Side-chain replacements in a minibinder against an Ancylostoma SCP domain-containing protein

An arginine on one of the target's helices was the most distinctive residue of this site, lying near a lysine and a loop that carried further positive charge. The target was an SCP domain-containing protein from the hookworm Ancylostoma, possibly a single domain of it, and the binder was a 68-residue miniprotein with two helices. All structures and binding outcomes described here came from computational prediction, and none was measured experimentally.

Target sequence: MQDHQINKFLNAHNLRRQHLALGQLVKRNGNRLPTAANMLKMKYNCSLEAAALTHARLCTNTGSSGRANIGENIARISKSVAHNKLQAIEKAVSSWWKQSRGSVNIGQKAYYRARHTPVAQFVQMAWSSTYMLGCGIAGCTGFYSIVCQYYPAMSDVFDVTIYQPGTPCSACPAGSTCTDAALCNMN

Starting binder sequence: DEDEKKKYKEQMDKLADEYDDFKFEVVYKYPDTKKKMSKKERKLYKKYVKKKIKQFFKMFDEIKKKLQ

Structure prediction before any mutation:
């Protein structure tokens, strides 16, 4: 993966996580999701990238077979609407995040409920304890295939928090520092 | 009323897309663009960004009132 593609994936995730943590995400009903006390800043991981790129090159519309505690988001972006890989990356990340404005609302406690499975792509991106990201993009016939993998994965059980509501950085893990006024940066 | 609420929800969604574009194109790219800016230009840029964010949230609040 080229450095500018890596930076595009990583910054597109962290900008959105910062946006959410600062209380700037507006749902379709006009309400804001709560600020996040414990949103970790994601760091890029080359092992996750290698797995994501291997799967992206298959040009399928299905997820990989999965590994324990590894989350995954996939997208196909038509070459008719994305004229290069950077445009396709932004459209993919945006499409996952836009699930936050879908028909299923995330409540003000920021809990992951069984009814939220249709917006799981957003939930994985917003998962506060997820701190590693690795992604791949491949050119296929007529579309770009995009895969991102996440460590640790979002919960596979329901009725747990996506993130802890509260003042940004007020519940950062010990040894981390607050950056971007909103994200817990693990050293 | 269902039709009117659908109209305002679509307006909300469109405004949210515009705000995301602003954050990505302006705020996200700032580290690269500040290399080409004077100290005075950086100060004006930060004021501009803050003002635009306030404007977006005023518009969000206006649409939210119509959804009530």
């Amino acid at each position: 993966m080229q450095d500018h593609q890596i930076n595009k994936f990583l910054n597109a995730h962290n900008l959105r996580r910062q946006h959410l943590a600062l209380g700037q995400l507006v749902k379709r009903n006009g309400n804001r999701l709560p600020t996040a006390a414990n949103m970790l800043k994601m760091k890029y991981n080359c092992s996750l990238e290698a797995a994501a790129l291997t799967h992206a090159r298959l040009c399928t519309n299905t997820g990989s077979s999965g590994r324990a505690n590894i989350g995954e988001n996939i997208a196909r972006i038509s070459k008719s609407v994305a004229h290069n890989k950077l445009q396709a990356i932004e459209k993919a990340v945006s499409s996952w995040w836009k699930q936050s404005r879908g028909s299923v609302n995330i409540g003000q406690k920021a809990y992951y409920r069984a009814r939220h499975t249709p917006v799981a792509q957003f939930v994985q991106m917003a998962w506060s304890s997820t701190y590693m990201l690795g992604c791949g993009i491949a050119g296929c016939t007529g579309f770009y295939s995009i895969v991102c993998q996440y460590y640790p994965a979002m919960s596979d059980v329901f009725d747990v928090t996506i993130y802890q509501p509260g003042t940004p950085c007020s519940a950062c893990p010990a040894g981390s520092t607050c950056t971007d006024a909103a994200l817990c940066n693990m050293n | 009323d269902e039709d009117e609420k659908k109209k305002y929800k679509e307006q909300m969604d469109k405004l949210a897309d515009e705000y995301d574009d602003f954050k990505f194109e302006v705020v996200y790219k700032y580290p690269d663009t500040k290399k080409k800016m004077s100290k005075k230009e950086r100060k004006l840029y930060k004021k501009y960004v803050k003002k635009k964010i306030k404007q977006f949230f005023k518009m969000f609040d206006e649409i939210k009132k119509k959804l009530q």

The arginine was target Arg101, and the loop ran from Gly23 to Arg32. In the starting model, Asp13, Asp17 and Asp20 on the binder's first helix formed salt bridges with Arg101. Further along that helix, Phe24 and Val27 rested on target Leu15, while the second helix lay along the loop. Each mutant was made from, and compared with, the best design up to that point, termed the reference. All replacements were in the binder.

1. The mutant p.Asp13Glu/p.Lys23Leu/p.Phe24Met/p.Pro31Leu was a better predicted binder than the starting design and became the reference. All these positions lay on the first helix. Glu13 kept the salt bridge to target Arg101. Leu23 exchanged the lysine's hydrogen bond with target Gln24 for packing against His19, and Met24 reached target Arg16 as well as Leu15. Leu31 grazed target Asn11, where proline had made no stable contact. Binder Met12 lost target Arg28, and binder Leu67 lost target Asn29. Broader nonpolar packing, less positive charge near a basic surface and removal of a helix-breaking proline could each have contributed, but their effects were not separated.

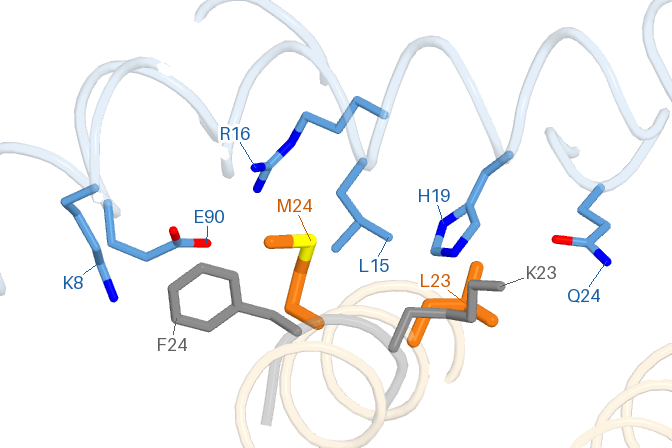
Replacements p.Phe24Met and p.Lys23Leu near target Leu15, Arg16, His19 and Gln24, with old side chains in gray, new ones in orange and target residues in blue. Throughout, dashed lines are the polar contacts of just the one model drawn; the text goes by what most predictions agree on, which may be fewer bonds.

2. With p.Ile53Val/p.Lys64Pro, the design scored far below the reference. On the second helix, Ile53 had only brushed target Gln24, whereas Lys64 had packed against target Gly30 and hydrogen-bonded to Asn31. The mutant could not be placed on the target with confidence. Proline cannot supply that hydrogen bond and tends to distort helices, making it the likelier cause, although the valine was not tested alone.

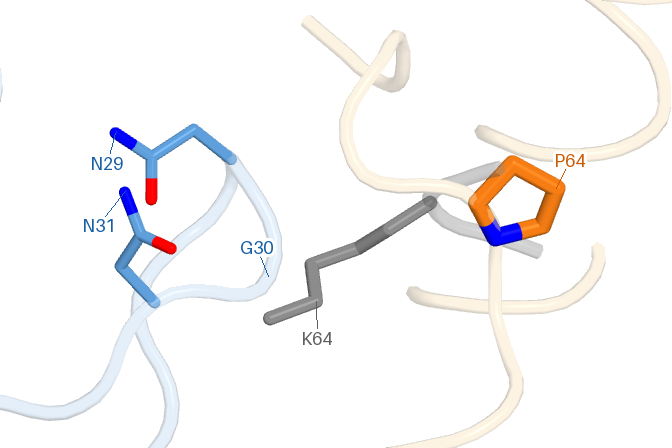
Replacement p.Lys64Pro beside target Asn29, Gly30 and Asn31.

3. The pair p.Met12Ser/p.Phe57Glu was predicted to be very harmful. Met12 on the first helix had covered target Gly30, and Phe57 on the second had lain across target Gln24, Val26 and Arg32. No reliable binding mode emerged. Both replacements removed nonpolar bulk from the loop, and any attraction between glutamate and Arg32 was apparently too little to compensate.

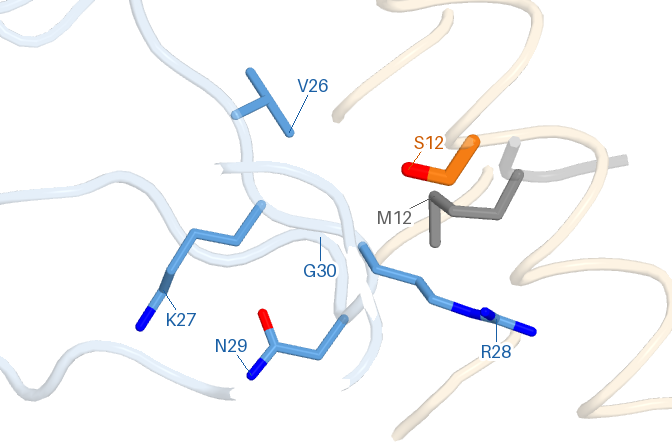
Replacement p.Met12Ser and the target loop from Val26 to Gly30.

4. On its own, p.Tyr28Glu was expected to hurt binding. Tyr28, on the first helix, had packed against target Lys8 and hydrogen-bonded to target Glu90. The glutamate formed a salt bridge with Lys8 but lost Glu90. Binder Val26 gained target Leu15 and binder Leu31 gained target Asn7 and Lys8, while Met24 lost target Arg16. An exposed ion pair was probably a poor substitute for the aromatic ring, particularly with the negative charge of Glu90 nearby.

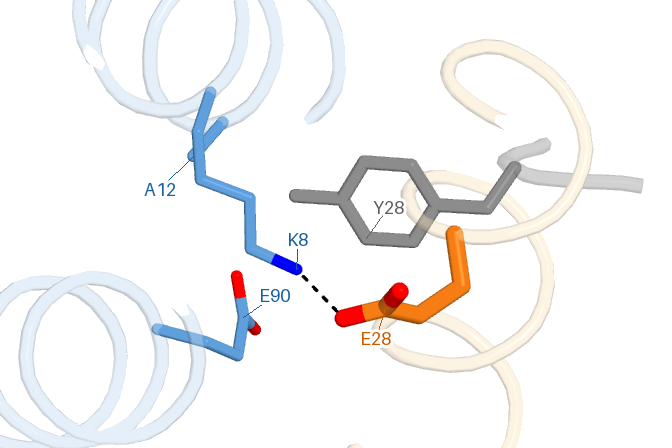
Replacement p.Tyr28Glu with target Lys8, Ala12 and Glu90.

5. The conservative replacement p.Lys64Arg was predicted to be harmless, though no real improvement, and was not retained. Arginine preserved the hydrogen bond to target Asn31, packed against that residue, and hydrogen-bonded to the backbone of Gly30, on which lysine had rested. Either long, basic side chain seemed able to serve this turn of the loop.

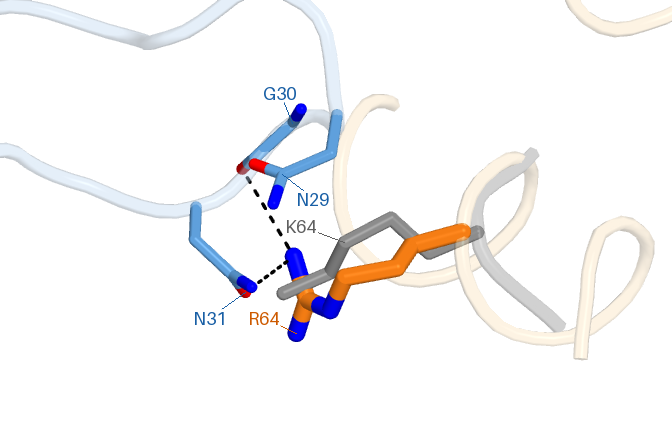
Replacement p.Lys64Arg next to target Asn29, Gly30 and Asn31.

6. A much poorer predicted binder resulted from p.Glu13Ala/p.Tyr19Ala/p.Leu31Val/p.Phe60Trp. In the reference, Glu13 had paired with target Arg101, Tyr19 had packed on target Gln24 and hydrogen-bonded to its backbone, and Phe60 had rested on target Val26. Leu31 had made only a glancing contact with target Asn11. The mutant's position on the target was uncertain. The alanines removed polar anchors and tryptophan may have crowded the loop, but no single replacement could be held responsible.

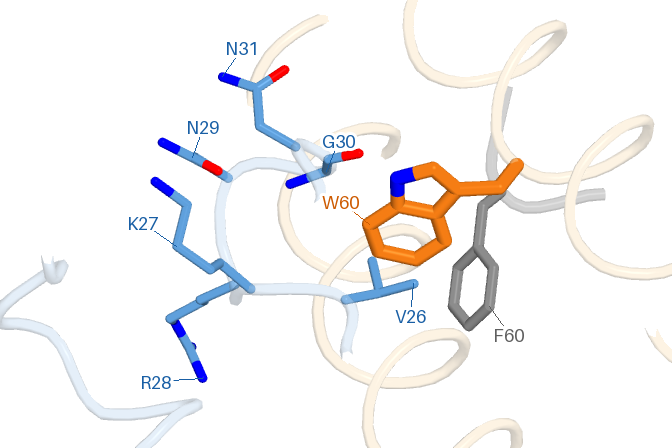
Replacement p.Phe60Trp alongside the target loop from Val26 to Asn31.

7. The mutant p.Phe57Leu/p.Lys64Tyr scored below the reference. Leu57 still reached target Gln24 and Arg32 but no longer Val26. Tyr64 spread over target Asn29, Gly30 and Asn31 without the hydrogen bond that lysine had made. Binder Ile53 gained packing on target Gln24, yet the first helix lost contacts from Asp17, Met24 and Tyr28 to target Lys98, Arg16 and Lys8, respectively. Altering the fit on the loop may thus have disturbed the other helix, through either replacement or both.

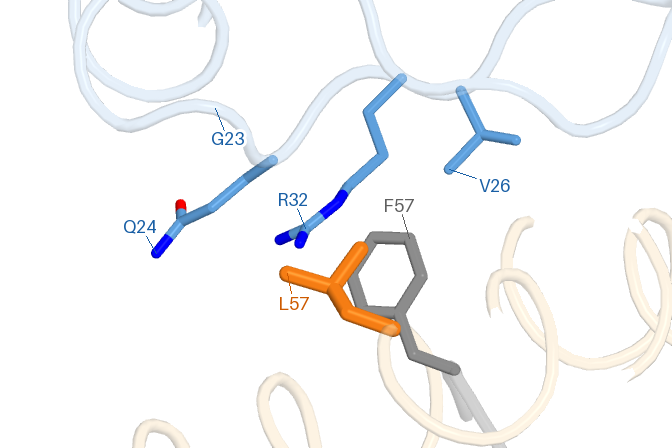
Replacement p.Phe57Leu among target Gly23, Gln24, Val26 and Arg32.

8. The single replacement p.Ala16Arg was predicted to be harmful. Ala16, on the first helix, had sat against target Arg101, and with arginine there the complex could not be modelled confidently. A positive charge introduced so close to target Arg101 and Arg28 was presumably repelled, and it may have competed for the binder's own acidic side chains.

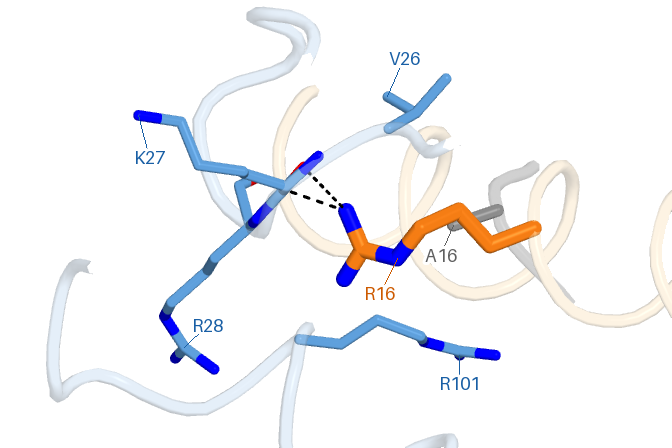
Replacement p.Ala16Arg near target Val26, Lys27, Arg28 and Arg101.

9. Together, p.Asp20Glu/p.Tyr28Trp scored about level with the reference, which was kept. The longer Glu20 formed salt bridges with target Arg16 as well as Arg101. Trp28 packed against target Lys8 and Asn11 but gave up the hydrogen bond to Glu90. A gain and a loss may have cancelled, or both replacements may have been neutral. Set beside mutant 4, the result suggested that another aromatic ring suited position 28 more than an acid did.

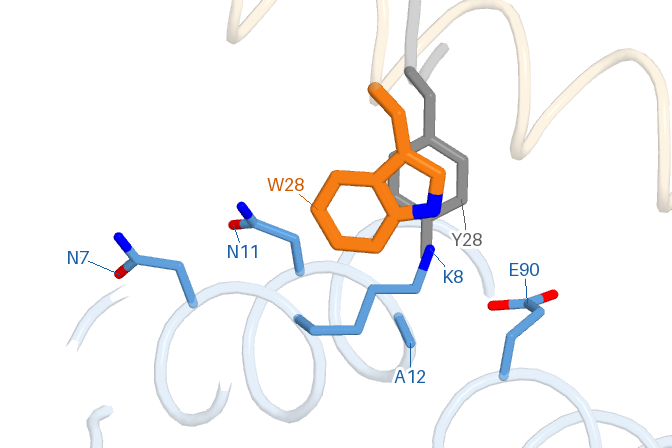
Replacement p.Tyr28Trp with target Asn7, Lys8, Asn11, Ala12 and Glu90.

10. By itself, p.Lys64Ile was expected to hurt binding severely. Lysine had contacted target Gly30 and Asn31, whereas the isoleucine mutant had no dependable placement. Loss of the hydrogen bond was probably not the whole explanation, since the tyrosine-bearing mutant 7 had remained docked without it. A short, branched, nonpolar side chain may have lacked both the reach and the polarity for this part of the loop.

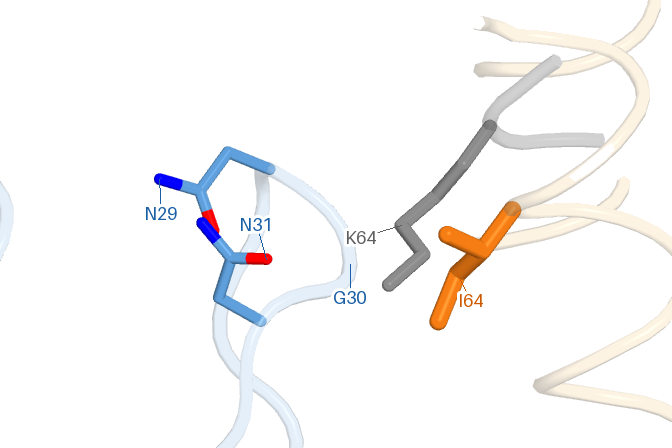
Replacement p.Lys64Ile opposite target Asn29, Gly30 and Asn31.

11. The combination p.Tyr48Trp/p.Phe60Ile scored above the reference and replaced it. Both positions were on the second helix, but neither side chain at 48 made a lasting contact with the target. Ile60 kept the packing on target Val26 and added Gly30. Binder Tyr28 gained target Leu15, while the salt bridge from Glu13 to target Arg101 dropped out of this model. The smaller isoleucine may have let the loop settle closer, although an indirect contribution from Trp48 could not be excluded.

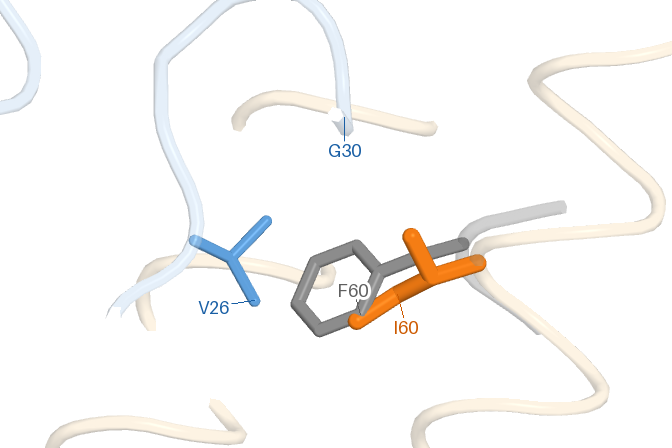
Replacement p.Phe60Ile with target Val26 and Gly30.

12. Introducing p.Ala16Leu gave a better predicted binder, which was carried forward. In the reference, alanine had been only just in contact with target Arg101. Leucine packed against Arg101, Arg28 and Val26, apparently filling space between the target's helix and loop. Arginine side chains have nonpolar stems that can support such packing. The contrast with mutant 8 suggested that this position had room for a larger residue but was ill suited to a positive charge.

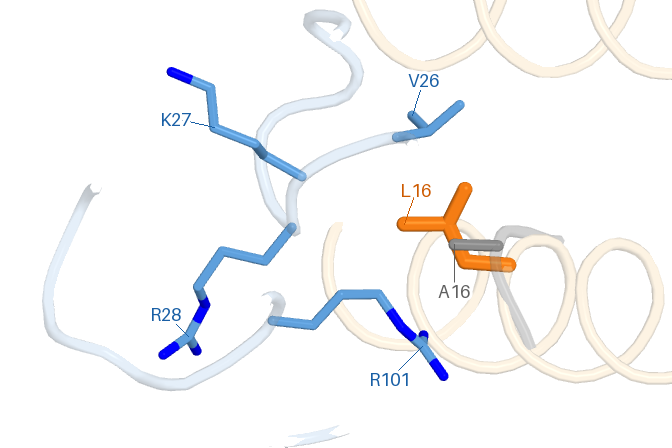
Replacement p.Ala16Leu among target Val26, Lys27, Arg28 and Arg101.

13. The mutant p.Leu16Tyr/p.Leu23His/p.Tyr28Asn/p.Phe57Asp fell far below the reference in predicted binding. Leu16 had packed on target Val26, Arg28 and Arg101, Leu23 on His19, and Phe57 on Val26 and Arg32. Tyr28 had lain against target Lys8, Leu15 and Glu90, with a hydrogen bond to the last. No trustworthy complex was obtained. Packing was probably disrupted across the whole interface, so little could be concluded about any individual replacement.

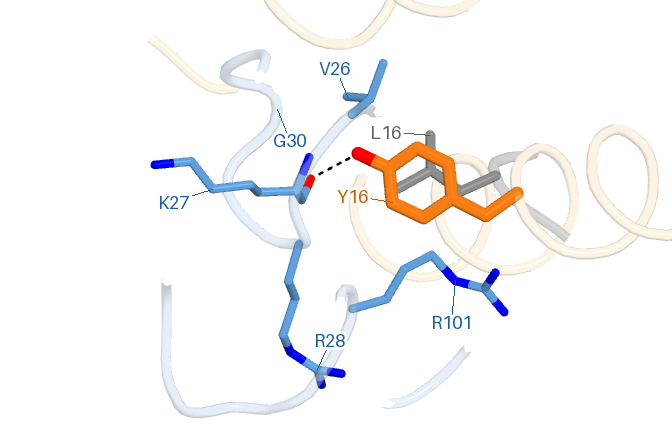
Replacement p.Leu16Tyr with target Val26, Lys27, Arg28, Gly30 and Arg101.

14. The replacement p.Val27Thr was expected to help binding, and the mutant became the reference. Valine, on the first helix, had packed against target Leu15. Threonine kept that contact and also packed against and hydrogen-bonded to target His19, while binder Leu31 settled onto target Asn11. Threonine has nearly the shape of valine, so it plausibly added a polar interaction at little cost to the fit.

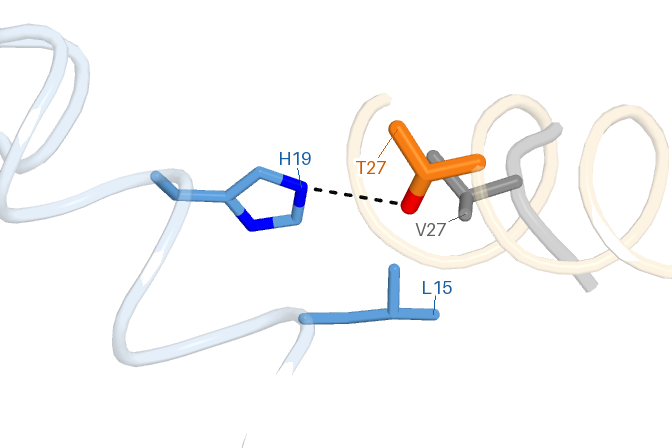
Replacement p.Val27Thr beside target Leu15 and His19.

15. Predicted binding was essentially unchanged by p.Glu13Gln, and the glutamate was kept. Glu13, which was again paired with target Arg101 in the reference, gave way to a glutamine that hydrogen-bonded to the backbone of target Arg28. The backbone of binder Leu16 gained a hydrogen bond to Arg101, and Asp17 lost its salt bridge to that residue. The new hydrogen bonds may have offset the lost ion pairs, implying that a charge at 13 was dispensable.

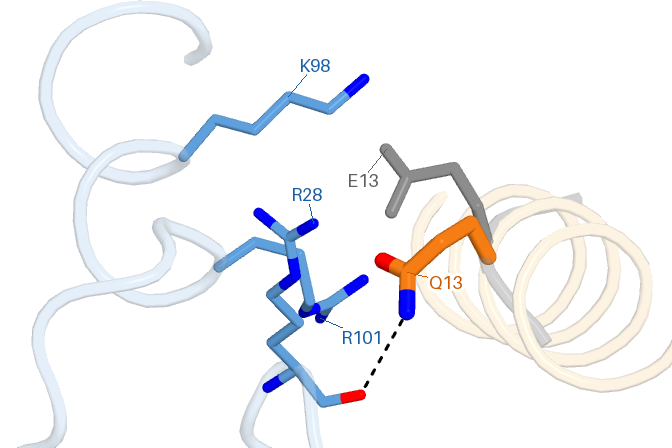
Replacement p.Glu13Gln near target Arg28, Lys98 and Arg101.

16. For p.Met24Gly/p.Ile53Gln, the score fell far below that of the reference. Met24 had packed on target Leu15, Arg16 and His19, and Ile53 on target Gln24. The binder shifted, leaving Gly24 with a backbone hydrogen bond to target Lys8 and Gln53 hydrogen-bonded to target His19 and Gln24. Binder Tyr19 gained a hydrogen bond to His19, and Leu23 and Val26 met target Leu15. However, Met12, Leu16 and Tyr19 lost their hold on target Gly30, Arg28 and the Gln24 backbone, respectively. Glycine removed a well-packed side chain and tends to weaken helices, which could explain the shift, but its effect was not isolated.

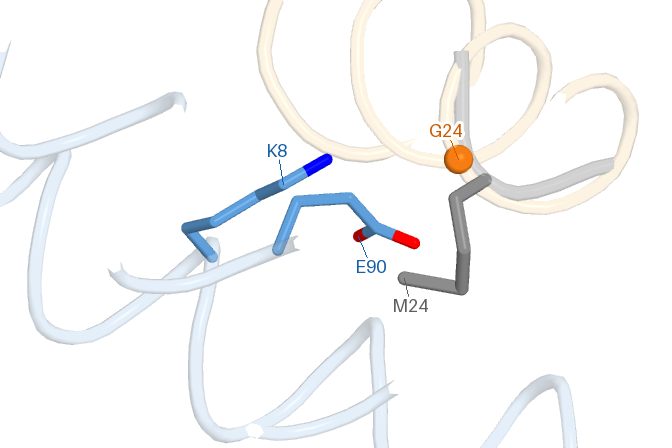
Replacement p.Met24Gly with target Lys8 and Glu90, the reference binder being overlaid on the mutant's pose.

The best design overall was mutant 14, which accumulated the replacements of mutants 1, 11 and 12 along with its own. It was a far better predicted binder than the starting design, and its interface was modelled with confidence.

Final binder sequence: DEDEKKKYKEQMEKLLDEYDDFLMEVTYKYLDTKKKMSKKERKLYKKWVKKKIKQFFKMIDEIKKKLQ

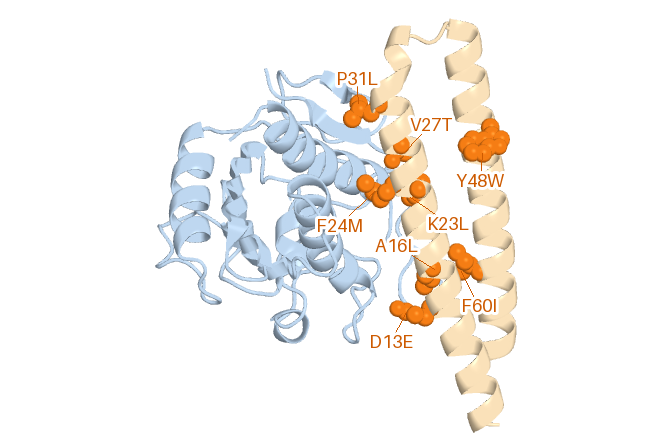
The whole final complex, with the target in pale blue, the binder in pale orange and side chains that differ from the start as orange spheres.

Around target Arg101, the predictions favored leucine at binder position 16, flanked by acids at 17 and 20 and by glutamate or glutamine at 13. On the target helix bearing Leu15 and His19, they favored threonine at 27, combining packing with a hydrogen bond, and an aromatic ring at 28. Leu23 and Met24 covered the same patch, though their support came only from combined replacements. Along the target loop, the preferred arrangement had Met12, Phe57 and Ile60 packing over Val26 and Gly30, Tyr19 holding Gln24, and lysine or arginine at 64 reaching Asn31. The clearest things to avoid were arginine at 16, glutamate at 28 and isoleucine at 64. With less certainty, the predictions also argued against acids at 57 and against proline or glycine at the helical contact positions.